Q: What chemical problem does this site on complement C1q 4, from Otomorpha, pose for a minibinder?

A: It consists mostly of β-strands, mixing nonpolar side chains with polar groups. A binder has to cover greasy surface while replacing the hydrogen bonds those groups make with water. The structures here are modeled, so every effect on binding is a prediction rather than a measurement.

Q: The target, possibly one domain of the protein, is: MKGKGVVLFFVLPLVLGQERTFSWDGPGEQTLAPDPINHNRVAFSVGLTDRRRCIGPLRTATNVIYQSIFINIGEAYNSSTGVFTVPRSGVYNLAFTVFSDAGSPGAALAVCVSIRRNSVALAALREIYDQDQEDQATAVLLVQLSAGDRITISLQAGCWICDDQNHYNTFSGFLLYATE

The starting binder is: MKEVLSFRLYFEDKESGNRFSVYVVIYDFDVPEDKVEELKKELESRVEEVVKEIIKAHRKRKSGRKLSTEILQGVQRIIAAELLRLLRRLRRR

Predicted structure:
Amino acid sequence: MKGKGVVLFFVLPLVLGQERTFSWDGPGEQTLAPDPINHNRVAFSVGLTDRRRCIGPLRTATNVIYQSIFINIGEAYNSSTGVFTVPRSGVYNLAFTVFSDAGSPGAALAVCVSIRRNSVALAALREIYDQDQEDQATAVLLVQLSAGDRITISLQAGCWICDDQNHYNTFSGFLLYATE
Amino acid sequence: MKEVLSFRLYFEDKESGNRFSVYVVIYDFDVPEDKVEELKKELESRVEEVVKEIIKAHRKRKSGRKLSTEILQGVQRIIAAELLRLLRRLRRR
């Protein structure tokens, strides 16, 4: 138990830049003229919806738009398009979680989503769930990205996801360190 | 884009019967090929250990936070911290 839980807590707040060291643009702070991206912290955490709703099934792959913003440091996630636009080249930790909702007798719930960089799939979660169980799948990626890359979650044709105000489906990411 | 390693782990919360899967994939890192399996096994072990602890702690605390959120955040933290540490060790060799 020692150290493992402590390391987990310290790493996330430090990387996300939620700690004390962030400055604001107050009048007394001009001696530390920040870089244009002076906090160099890029982090987002978004949920699918604040209300009960489903997306899909659709005939074509569709970009998932996460409408509930928990964190959007650097304002690089666009909740209107569902796109995280990489503001700074670097190594990123990206993650998403999906939740199965087996609502109808005889229906298998197929969770079929992929995380994409531009037009290229980086990873996919494809889970077939029994009707009488609630199952969750999480993907975590470590990847070097270039400024301007577009990161999206794509729902595959014929699949669907459902959520409610409990935010079972989430998408998040943060900059571990810049490479430029 | 080049995949360096990936793995998938499955867990069950025996009280609820709910099942969880965790998929980890790492791209575009210069890891010596003879060290990839070692790194994969170390990450698998750390992720498995952390997720089991999260499930156990969530059960005891009856936390208001969703278990899926705790798992995602815990795995993200481990991957961030452990991989960078391990990659720096491997590169110096």

How do they meet?

A: The binder's second strand pairs backbone to backbone with the target from Gln136 to Leu142. Its second helix lies across the target's sheet, over Asn93, Ala95, Val140 and Leu176.

Q: What does G17S do?

A: Gly17, in the binder's second strand, only grazes target Gln133. The mutant is predicted to bind about as well, so the starting design remains the current lead. Ser17 finds no lasting partner, and binder Asn18 stops resting on target Glu134, a contact that seems dispensable.

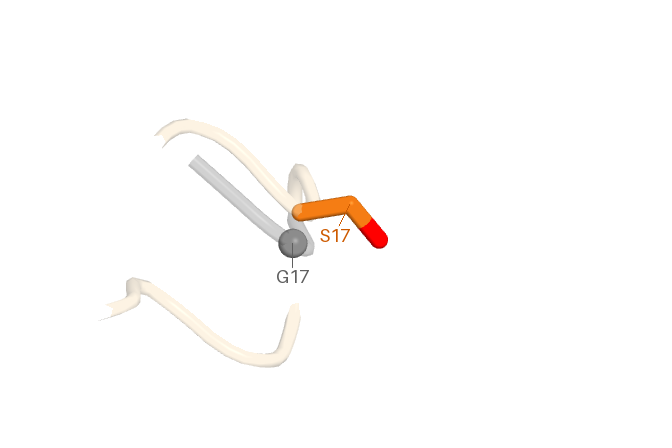
G17S is shown with the old residue gray and the new orange; target residues, blue in close-ups, are too distant to appear here. Throughout, dashed lines are the polar contacts of just the one model drawn; the discussion ignores those that don't recur across predictions.

Q: And A80S, in the second helix?

A: Binder Ala80 sits against target Phe174 and Leu176. This mutant is predicted to bind better and becomes the current lead. Ser80 keeps the Leu176 contact and hydrogen-bonds to target Asn93, while binder Leu87 settles against target Tyr177. The hydroxyl probably helps by satisfying a polar group beside a nonpolar patch while adding little bulk.

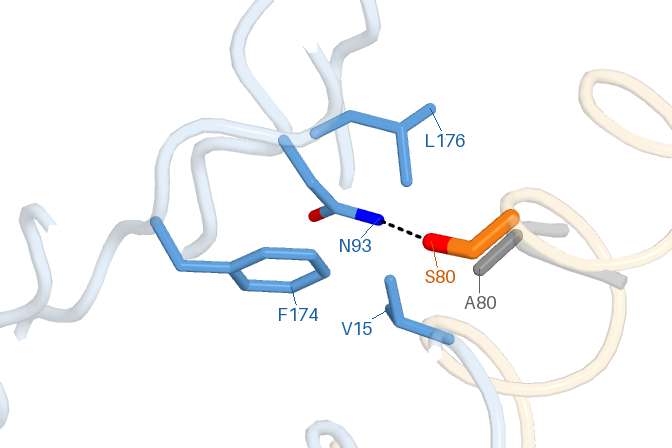
A80S is shown with target Val15, Asn93, Phe174 and Leu176, the old binder laid onto the new pose.

Q: With Ser80 in place, what about R59N?

A: Arg59, in the binder's first helix, has no stable contact with the target. Predicted binding is about the same, and the change is dropped. Asn59 makes no contact either. Binder Lys66 gains a hydrogen bond to the backbone of target Asn166, without evident benefit.

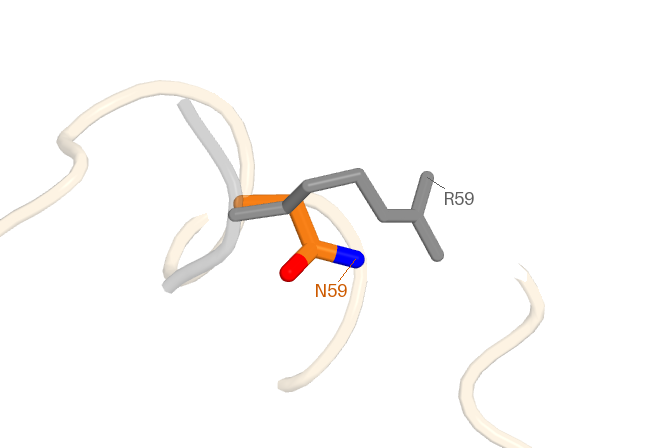
R59N is shown with no target residue near enough to draw.

Q: How does L72N fare?

A: Leu72, on the binder's second helix, lies against target Ala95, Phe96 and Thr138. The change is computed to be neutral and is not kept. The binder shifts, with Asn72 touching target Thr97 and hydrogen-bonding to Thr138. Asparagine is close to leucine in size, and its new bond may offset the lost nonpolar contact.

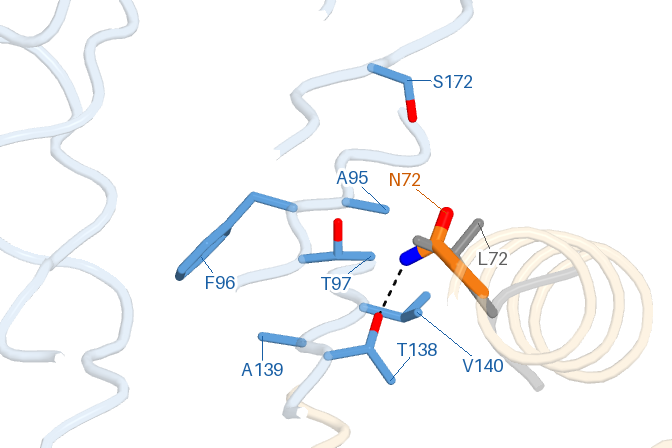
L72N is shown among target residues including Ala95, Phe96, Thr97 and Thr138.

Q: What about V75W, a turn along that helix?

A: Binder Val75 rests on target Val140. The mutant is expected to be a far weaker binder, so valine stays. Trp75 merely brushes target Thr138, and the binder moves, its Ile79, Leu83 and Leu87 losing contact with target Leu142, Leu176 and Tyr177, respectively. The indole is probably too large to let the helix lie as before.

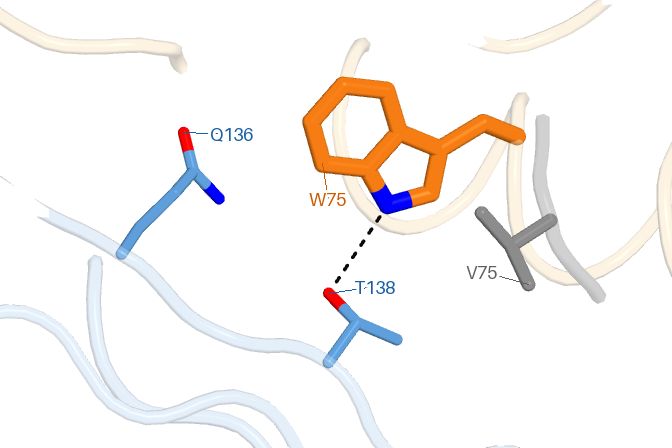
V75W is shown with target Gln136 and Thr138, the old binder superimposed on the new pose.

Q: What happens with L84N?

A: Binder Leu84, farther along the helix, touches target Leu176. The mutant is about level by the score, and the current lead stands. Asn84 has no lasting partner, and in the shifted pose binder Leu83 and Leu87 lose contacts while Ser80 reaches target Phe174. Packing at this end of the helix appears adaptable.

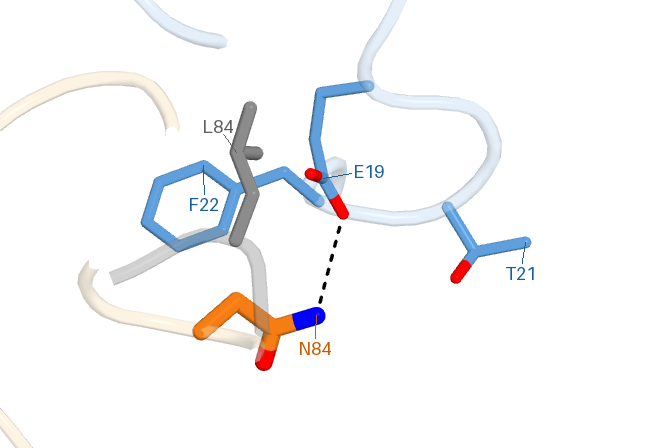
L84N is shown with target Glu19, Thr21 and Phe22, the old binder overlaid on the new pose.

Q: And V22L, in the pairing strand?

A: Binder Val22 makes only glancing contact with target Thr138. The mutant is predicted to bind more weakly and is set aside. Leu22 does press against Thr138, but the pose shifts, and binder Leu83 and Leu87 leave target Leu176 and Tyr177. Neutral mutants lose those contacts too, so that alone is no explanation. The longer side chain may crowd the interface.

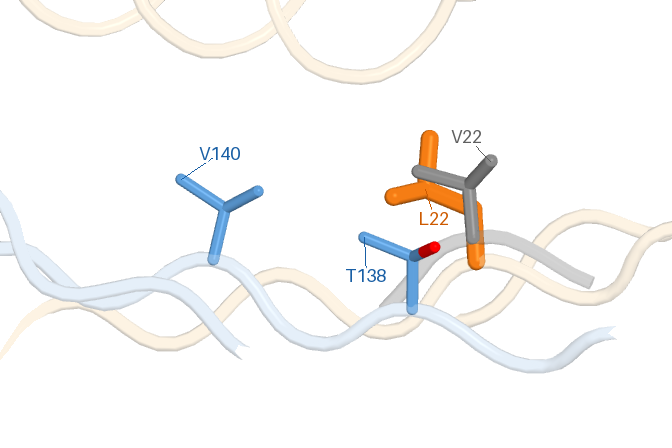
V22L is shown with target Thr138 and Val140.

Q: What does V75I do?

A: It adds one carbon to the binder valine that sits on target Val140. The change is computed to be unfavorable, and valine again stays. Ile75 holds no steady contact. As the binder shifts, its Gln76 leaves target Val140 and trades a side-chain hydrogen bond with Asn93 for one with Ser172. Taken with tryptophan, this suggests little room beyond valine's size.

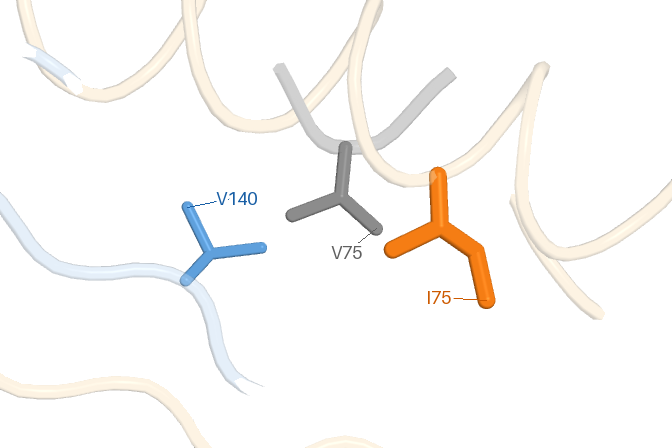
V75I is shown beside target Val140.

Q: How about F20M?

A: Phe20, in the binder's pairing strand, leans on target Gln136. Predicted binding is essentially unchanged, and phenylalanine is retained. Met20 hardly reaches Gln136, which suggests that the ring's contact contributes little.

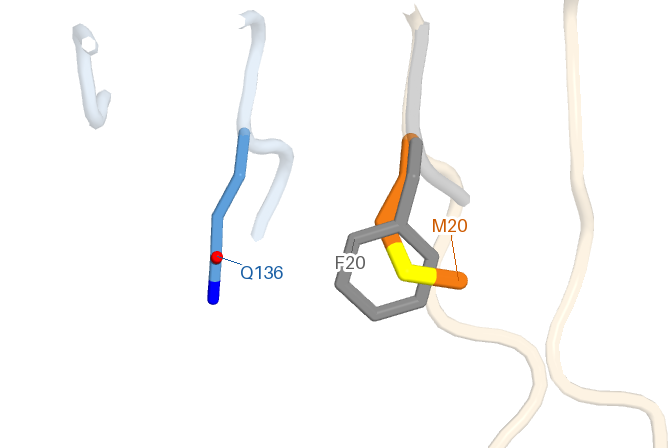
F20M is shown beside target Gln136.

Q: What comes of L72F?

A: This replaces the binder leucine lying on target Ala95, Phe96 and Thr138. The mutant is predicted to bind far worse and is discarded. Phe72 touches target Ala95, Thr138 and Ser172, and the binder moves, taking its Gln76 off target Val140 and its Leu83 off target Leu176. Since asparagine is tolerated here, the ring's rigid bulk is the likely trouble.

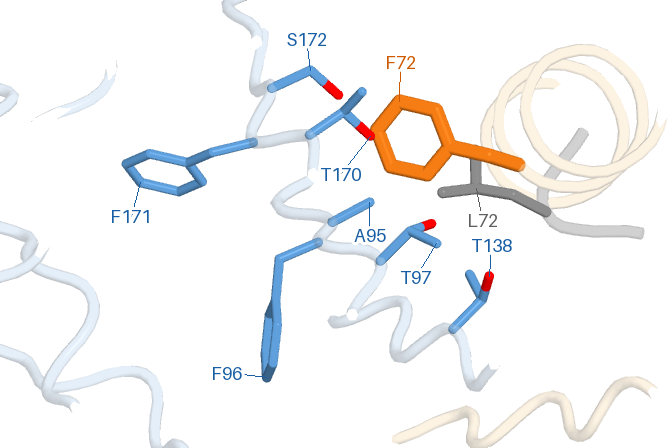
L72F is shown among target residues including Ala95, Phe96, Thr138 and Ser172.

Q: And R88N?

A: Arg88, near the end of the binder's second helix, skims target Trp24. The mutant is expected to be a comparable binder and is not adopted. Asn88 only grazes target Glu29, and a shift separates binder Leu83 and Leu87 from target Leu176 and Tyr177. Neither side chain at position 88 seems engaged enough to matter.

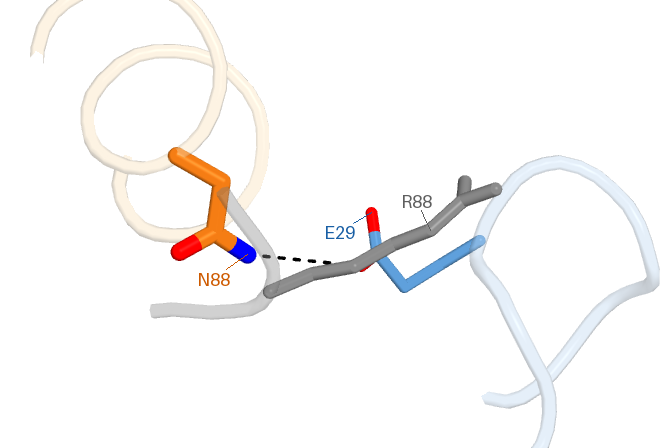
R88N is shown with target Glu29, the old binder laid onto the new pose.

Q: What about R85K?

A: Binder Arg85, on the same helix, has no regular partner on the target. The change is computed to be neutral, so arginine remains. Lys85 keeps the positive charge and likewise makes no steady contact, which probably explains the result.

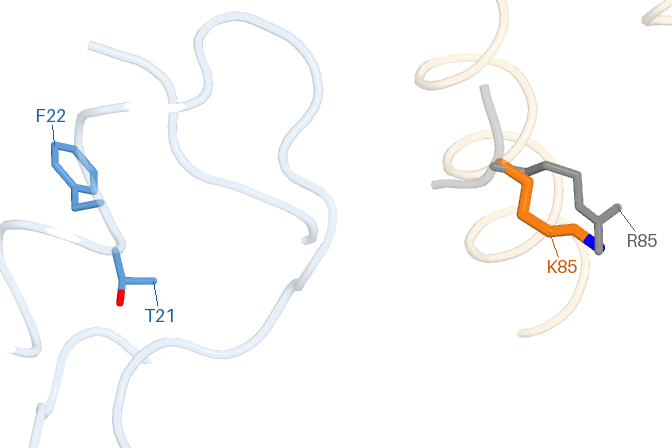
R85K is shown with target Thr21 and Phe22.

Q: How does L87R fare?

A: Binder Leu87 lies against target Tyr177. The mutant is predicted to bind more tightly and becomes the current lead. Arg87 still rests on Tyr177, while the pose shifts and binder Leu83 leaves target Leu176. No new contact accounts for the gain. Arginine can lay its charged group against an aromatic ring while staying partly hydrated, which might suit this spot.

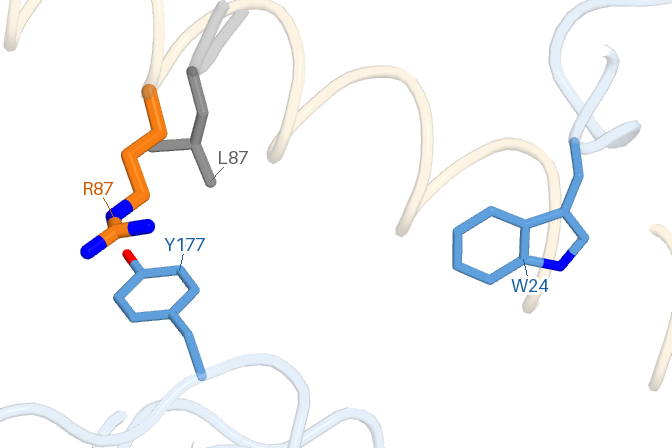
L87R is shown with target Trp24 and Tyr177.

Q: With Ser80 and Arg87 in place, what does M1F do?

A: Met1, at the binder's amino terminus, touches target Arg117, Leu122 and Val143. The mutant is predicted to bind similarly, and methionine stays. Phe1 keeps the first two contacts. In the shifted pose, binder Val25 meets target Leu141 while binder Tyr23 leaves target Leu125, so gains and losses may cancel.

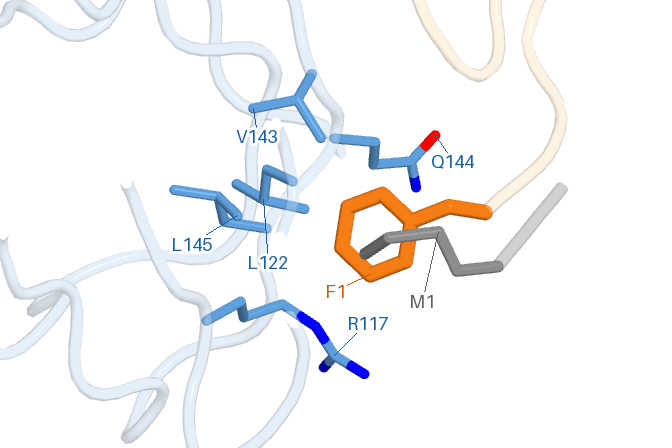
M1F is shown with target residues including Arg117, Leu122 and Val143.

Q: And V25K?

A: Binder Val25 forms backbone hydrogen bonds with target Val140 and Leu142. The mutant is about equal by the score and is not carried forward. Despite a shift, Lys25 preserves those bonds and adds one to the backbone of target Leu122. The cost of restraining and partly dehydrating lysine may absorb that gain.

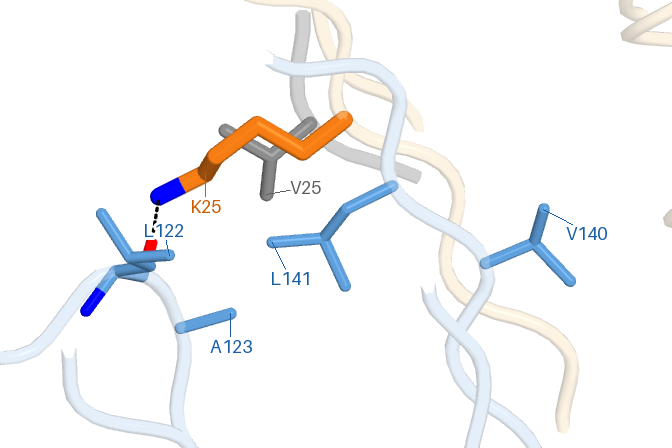
V25K is shown with target Leu122, Ala123, Val140 and Leu141.

Q: Which design comes out best overall?

A: The one carrying A80S and L87R, which is predicted to bind far better than the start. Its sequence is: MKEVLSFRLYFEDKESGNRFSVYVVIYDFDVPEDKVEELKKELESRVEEVVKEIIKAHRKRKSGRKLSTEILQGVQRIISAELLRLRRRLRRR

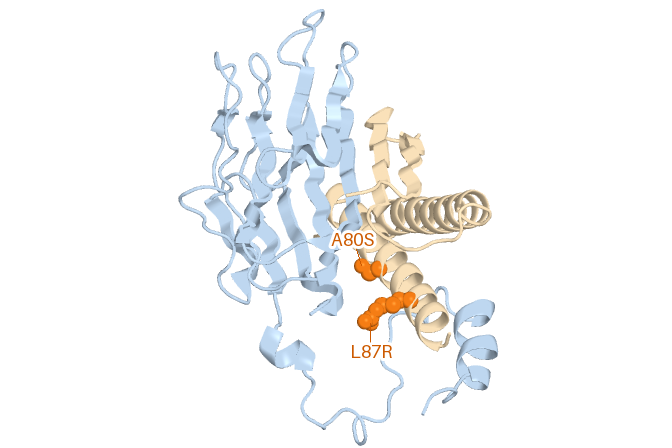
The final complex is shown with the target pale blue, the binder pale orange, and the side chains from A80S and L87R as orange spheres.

Q: What does this target want from a binder?

A: The predictions favor a paired strand beside a closely fitted helix. Binder residues 19 to 27 hydrogen-bond along the target's backbone from Glu134 to Leu142. Binder Arg19 forms a salt bridge with target Asp135, and binder Tyr23 and Tyr27 cover nonpolar patches, though no mutant tests those side chains.

On the binder's helix, the predictions favor valine at 75 over target Val140, and a medium-sized residue, leucine or asparagine, at 72. They prefer serine to alanine at 80, where it joins binder Gln76 in bonding to target Asn93, and arginine to leucine at 87, against target Tyr177. They disfavor added bulk at binder positions 22, 72 and 75, above all phenylalanine at 72 and tryptophan at 75.